A phenylalanine ends the target sequence, taken from a DNA-binding response regulator of the OmpR family in Hyphomicrobiales. Together with several loops and the ends of nearby helices and strands, it formed the site for a nanobody (VHH). Every structure and binding effect described here was computed rather than measured.

Target sequence: MPNTLQNLNILIVEDEVITAMDVAATVEYAGGTVLGPCNSVQDALDLIEHNTIHAAILDVNLRDGDVWPLLERLRAHGIFVIVYSSAGLPKEMTKRHPGLSFFHKPMPHAVLARALINAF

Starting nanobody: QVQLQESGGGLVQAGGSLRLSCAASGITVSSVVGAWYRQTPGKQRERIAIILIDGSTSYVDSVKGRFTISRDDAKNTMYLQMNSLIPEDTAVYYCNLINYSPSKNEKFWGRGTQVTVSS

Structure prediction before any mutation:
Amino acid sequence: MPNTLQNLNILIVEDEVITAMDVAATVEYAGGTVLGPCNSVQDALDLIEHNTIHAAILDVNLRDGDVWPLLERLRAHGIFVIVYSSAGLPKEMTKRHPGLSFFHKPMPHAVLARALINAF
Amino acid sequence: QVQLQESGGGLVQAGGSLRLSCAASGITVSSVVGAWYRQTPGKQRERIAIILIDGSTSYVDSVKGRFTISRDDAKNTMYLQMNSLIPEDTAVYYCNLINYSPSKNEKFWGRGTQVTVSS
């Protein structure tokens, strides 16, 4: 499919290496440009400061802190966010972000790519 | 109620230029993500340009260097400047505004405007 994610920058924040690489490959097969993948909140913040981000795929389970302030920053700047995690969303986050795209691990990663394509 | 109205389409000779306008009401153009799509009969709708809230832009390769997406906050209008047009650019062009705010993910579409590029 031509031009599905062409020239869109997709931030991937995921601390499990094989998952991160497979999600990145899936985004790249759809034509997207991967920023990262990175495994920490701080690396993600650095990428956000120095790059244009069109969308992000975030894991809840990160080694260096709470992903929720990162999510809130991205959504406040109008960036489409997918949460992809084996943990459930806390109820307060569901209430604050009723339109948030959430996918529970494991999923075929083409599902994530389709969600990105449908967002644009 | 959000309404989007495209204008500026029409017939143009190859090599020519057109500027499409997307006038918005019920939504502030500079507060959301903007995009232009196009569709030819029998094909899927194609995203060709996007403008983020911070003004950053991205284009698909087929239009990069020829098309420019922009917006005018005072007129609450998004634009697509199309230069060096070729017959392959013939399509219905749609504006799209997308609100990824914390409360909702909402997409709004215009009705489309025809662009026809003759050789």

Numbering is sequential along each chain, not by an antibody scheme, and residues are the nanobody's unless marked as the target's. Each variant was made from the template, the best design up to that point.

## Variant 1: S58Y/P102G/S103K

In CDR2, S58 hydrogen-bonded to the backbone of target N7. In CDR3, P102 contacted target R75 and H97, and S103 grazed target P98. Following S58Y/P102G/S103K, the nanobody was predicted to bind far more weakly. No reliable pose emerged, so contacts could not explain the result.

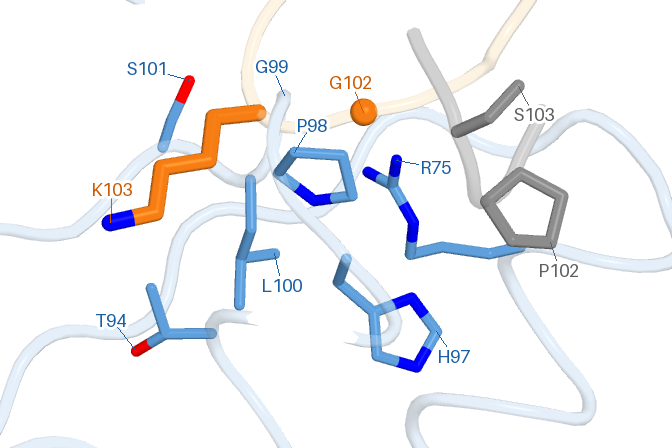
P102G/S103K overlaid on the earlier pose near target R75, H97 and P98, with old side chains gray, new ones orange and target residues blue. Here and below, any dashes link polar atoms that lie close in one sampled model; the text counts only contacts that most of the models share.

## Variant 2: V33M/Y100H

V33 in CDR1 scarcely reached target G78, while Y100 in CDR3 lay against target F80 and A119, hydrogen-bonding to the latter's backbone. V33M/Y100H was a predicted improvement and became the template. M33 reached target F120, and H100 packed against target G78, F80 and F120 while bonding to the backbone of target G78 and A119. Both replaced Y37 and I50 as packing partners of the terminal phenylalanine, so either could have supplied the gain.

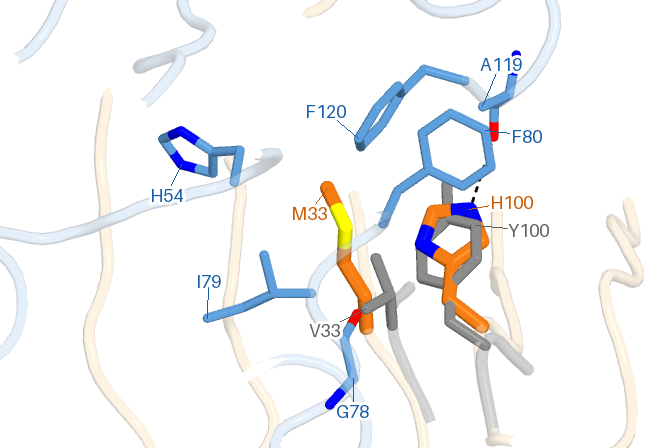
V33M/Y100H among target H54, G78, F80, A119 and F120.

## Variant 3: S101W/K107Y

In CDR3, the backbone of S101 hydrogen-bonded to target R75, and K107 bonded to the backbone of target N118. The S101W/K107Y variant's predicted affinity decreased sharply. It could not be placed with confidence; large aromatics may have fitted poorly where polar contacts had been.

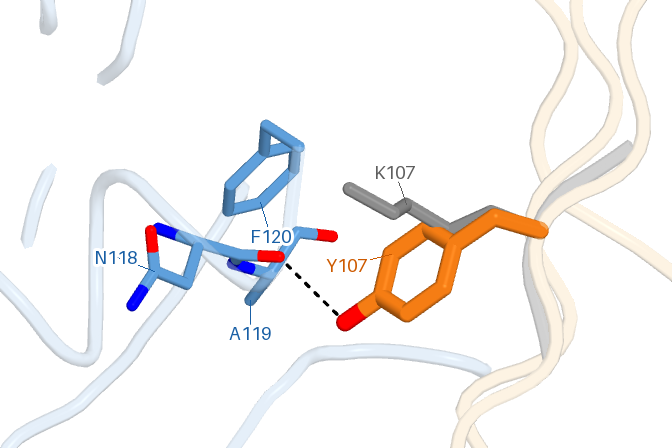
K107Y beside target N118, A119 and F120.

## Variant 4: I53V/N105K

I53 in CDR2 brushed target H77 and G78, and N105 in CDR3 hydrogen-bonded to the backbone of target G99. Once I53V/N105K was introduced, the modelled interaction weakened greatly. V53 remained peripheral. K105 kept the hydrogen bond but brought its positive charge close to target R75, suggesting repulsion.

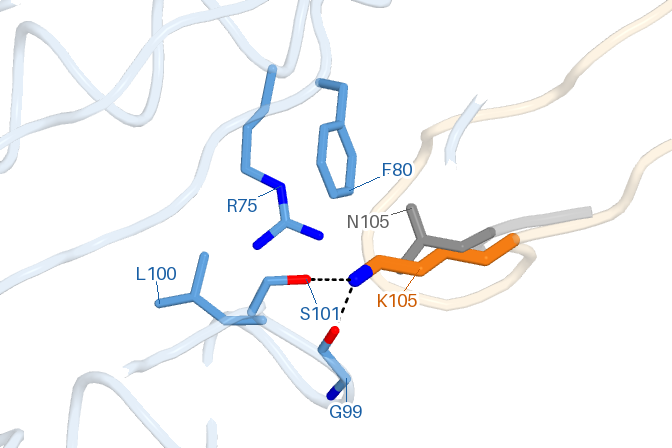
N105K near target R75, F80 and G99.

## Variant 5: I50L/Y59V

In CDR2, I50 rested on target H54, and Y59 only skimmed target N7. Following I50L/Y59V, the nanobody was expected to bind more weakly. Both positions kept their contacts, although hydrogen bonds from Q44 to target N3 and from S58 to target H54 disappeared. The contacts alone did not establish a cause.

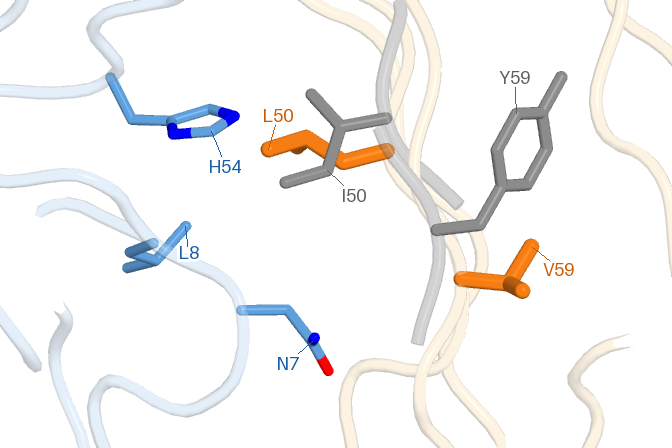
I50L/Y59V with target N7, L8 and H54.

## Variant 6: I50L/I53R

I50, lying on target H54, was next replaced alongside I53, at the edge of target H77 and G78. I50L/I53R was predicted to be a wash, and the template stood. L50 additionally reached target F120, while R53 lay against target H77 and bonded to the backbone of target A76. These contacts and new bonds to target Q6 and N7 may have offset lost bonds to target N3 and H54.

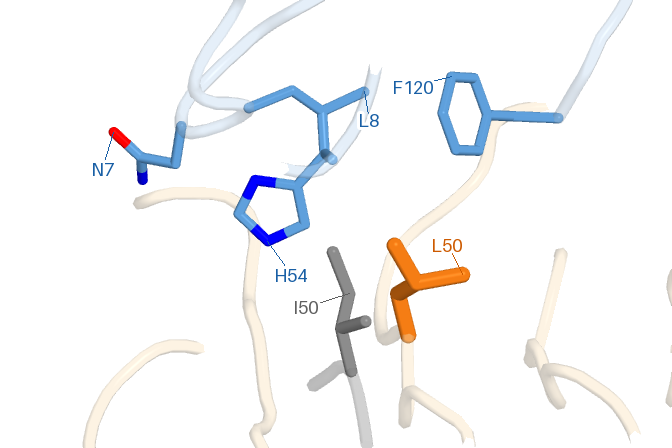
I50L with target N7, L8, H54 and F120.

## Variant 7: L52I/S56M

In CDR2, L52 leaned on target H54, and S56 lightly touched target T52. The L52I/S56M variant's computed affinity was roughly maintained, and it was not carried forward. Both new residues packed against target T52, but M33 shifted from target F120 to target H54, and S58 lost its bond to that histidine. Contacts seemed to have been traded evenly.

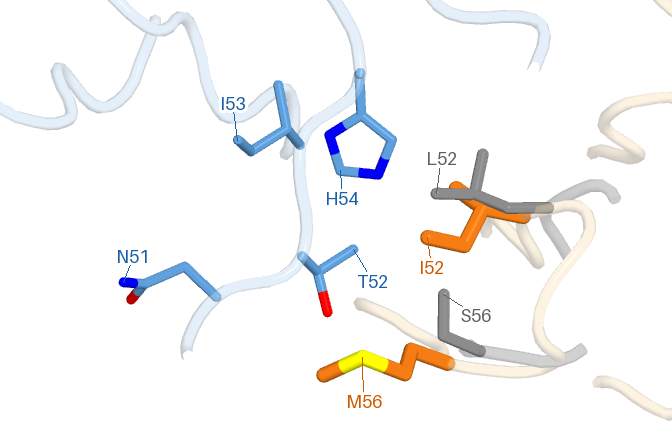
L52I/S56M beside target T52 and H54.

## Variant 8: Y59G/H100T

Y59 made marginal contact with target N7, whereas H100 nestled among target G78, F80, A119 and F120. Once Y59G/H100T was introduced, the predicted interaction weakened markedly. T100 retained only the bond to the backbone of target G78. Threonine was probably too small to replace the ring, and glycine may also have loosened CDR2.

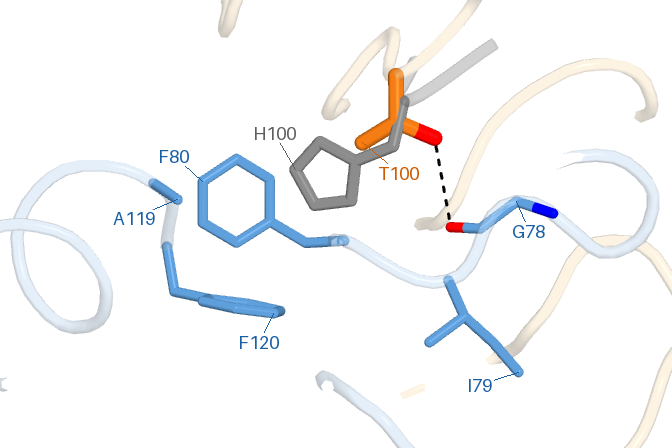
H100T among target G78, F80, A119 and F120.

## Variant 9: I53K/I98Y

I53 grazed target H77 and G78, and I98 in CDR3 sat against target F120. I53K/I98Y was a large predicted setback. K53 made the same contacts as R53 in variant 6. Y98 touched target A119 and F120, but H100 lost its hold on both, suggesting that the tyrosine crowded its neighbour.

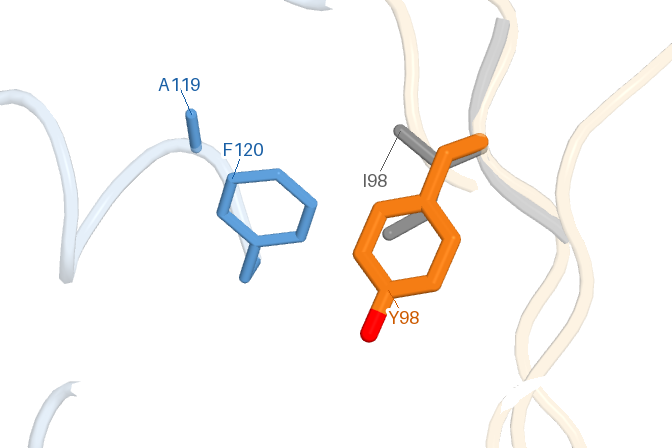
I98Y against target A119 and F120.

## Variant 10: S58T/H100F

S58 hydrogen-bonded to target H54, and H100 combined ring packing with bonds to the backbone of target G78 and A119. Following S58T/H100F, the nanobody was predicted to bind more strongly and became the template. T58 kept its bond and added packing against target H54. F100 gave up the hydrogen bonds but lay against target G78, I79, F80, A119 and F120. Nonpolar contact plausibly mattered more in this patch, although neither substitution was tested alone.

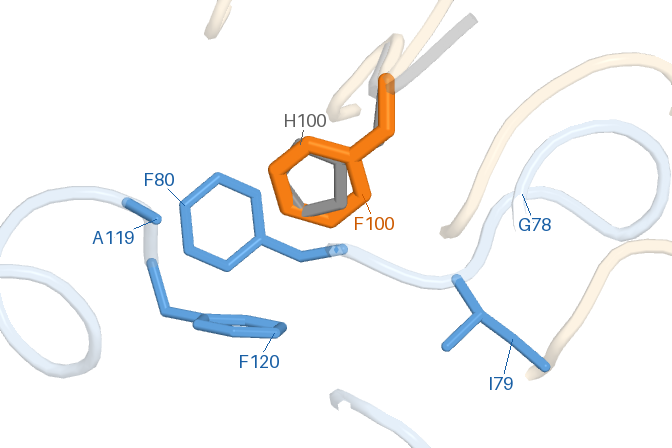
H100F among target G78, I79, F80, A119 and F120.

## Variant 11: P102A/S103T

P102 now shared a backbone hydrogen bond with target G99, and S103 skimmed target P98 and G99. The P102A/S103T variant's predicted affinity increased, making it the template. A102 hardly touched target R75, while T103 took over the backbone bond and packed against target P98. Removing proline may have let the loop settle, with threonine's methyl group adding contact.

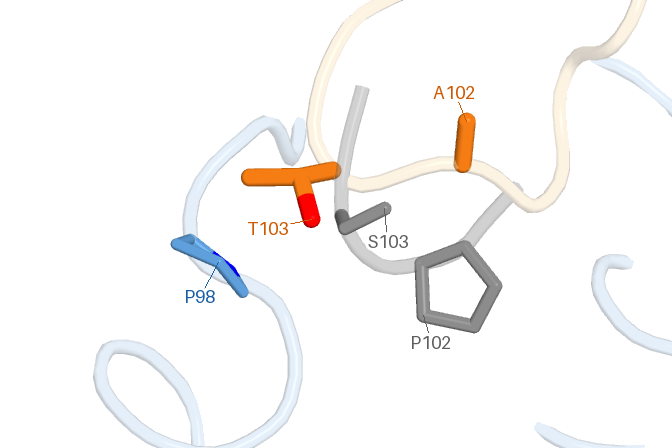
P102A/S103T near target P98, with the old binder overlaid on the new pose.

## Variant 12: I50T/S101W

I50 lay on target H54, and S101 bonded to the backbone of target R75. Once I50T/S101W was introduced, the computed interaction weakened substantially. T50 added a hydrogen bond to target H54, and W101 contacted target R75, G78 and I79. F100, however, lost target G78 and I79, so tryptophan probably competed for the same surface.

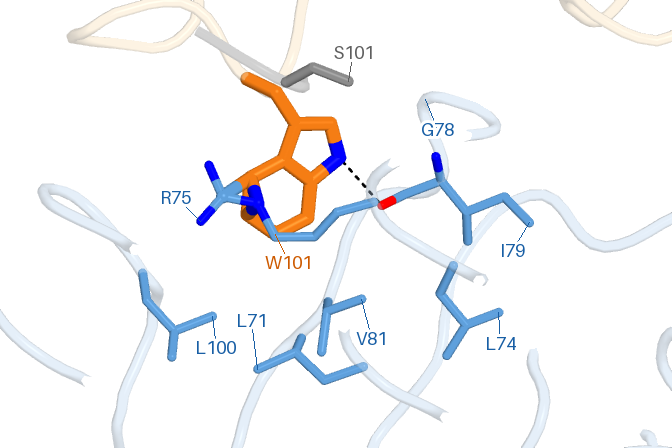
S101W beside target R75, G78 and I79.

## Variant 13: T58L/F100K

T58 touched target N7 and bonded to target H54, while F100 filled the patch around target F80 and F120. T58L/F100K was predicted to be a severe setback. No dependable pose was obtained. Leucine lacks threonine's hydroxyl, and burying lysine's charge among nonpolar residues would presumably be costly.

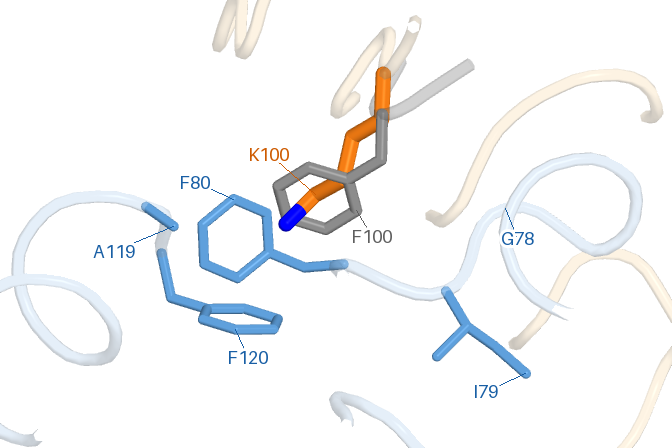
F100K overlaid on the earlier pose among target I79, F80 and F120.

## Variant 14: I50Y/K107P

I50 contacted target H54, and K107 still bonded to the backbone of target N118. Following I50Y/K107P, the nanobody was expected to bind far more weakly. Its placement was uncertain, leaving the cause open. Tyrosine may have been too bulky, and proline cannot donate a hydrogen bond.

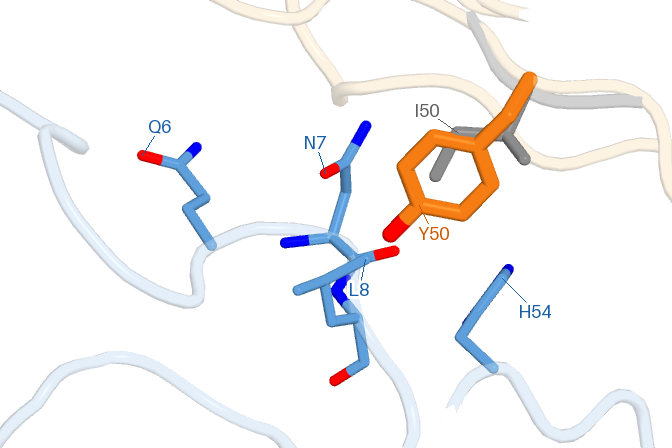
I50Y overlaid on the earlier pose near target Q6, N7, L8 and H54.

## Variant 15: L52I/S56G/N105R

L52 rested on target H54, S56 brushed target T52, and N105 now lay against target F80. The L52I/S56G/N105R variant's modelled affinity increased, and it became the template. I52 packed against target T52, G56 stayed peripheral, and the unchanged D54 gained a hydrogen bond to target H77. R105 lay on target A119, perhaps escaping the repulsion suspected for K105. No single substitution could be credited.

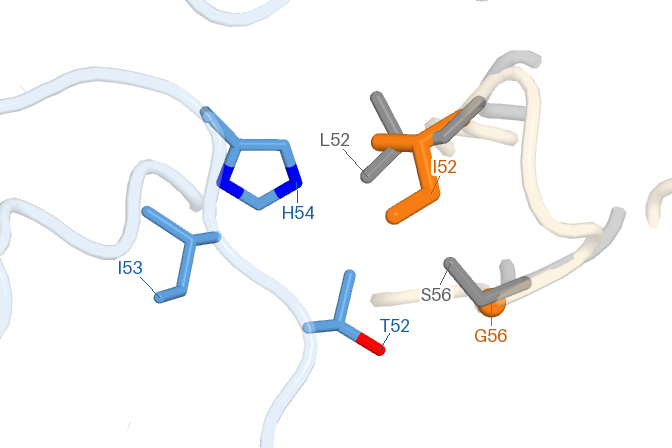
L52I/S56G beside target T52 and H54.

## Variant 16: I53S/F100I/R105A

I53 packed against target H77, F100 occupied its nonpolar patch, and R105 touched target A119. Once I53S/F100I/R105A was introduced, the predicted interaction weakened greatly. S53 bonded to the backbone of target H77, but D54 lost that residue, I100 reached only target F80 and F120, and A105 made no lasting contact. Together, the smaller side chains probably left too much surface uncovered.

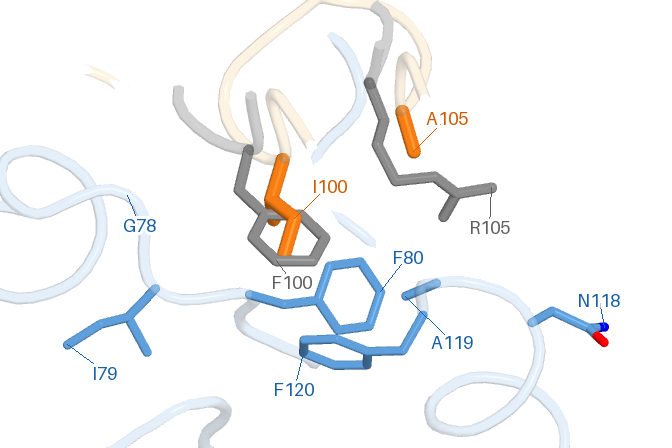
F100I/R105A with target G78, I79, F80, A119 and F120.

## The resulting interface

Variant 15 was the best design, carrying V33M/L52I/S56G/S58T/Y100F/P102A/S103T/N105R. It was predicted to bind far better than the starting nanobody, through a confidently modelled interface.

Final sequence: QVQLQESGGGLVQAGGSLRLSCAASGITVSSVMGAWYRQTPGKQRERIAIIIIDGGTTYVDSVKGRFTISRDDAKNTMYLQMNSLIPEDTAVYYCNLINFSATKREKFWGRGTQVTVSS

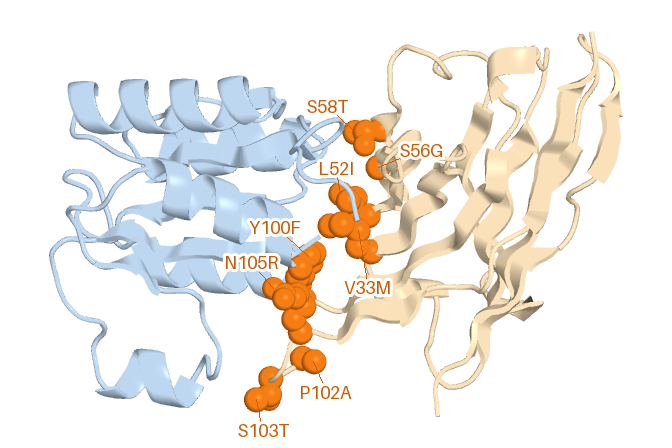
The final complex, with the target pale blue, the nanobody pale orange and side chains differing from the start as orange spheres.

The predictions favored a nonpolar core, with phenylalanine at position 100 spanning target G78 to F80, A119 and F120, and M33 and I98 also meeting the terminal ring. In CDR2 they favored aliphatic residues at 50, 52 and 53, a small hydroxyl-bearing residue at 58 for target N7 and H54, and D54 bonded to target H77. In CDR3, compact residues at 101 to 103 accompanied R105 on target A119 and K107 bonded to target N118. Framework residues Y37 and R47 added hydrogen bonds to the target backbone near its two ends.

The predictions disfavored variants with a nonaromatic residue at 100, bulky aromatics at 98 or 101 that encroached on its surface, positive charge close to target R75, or loss of K107. Because substitutions always came in groups, each of these preferences remained an inference.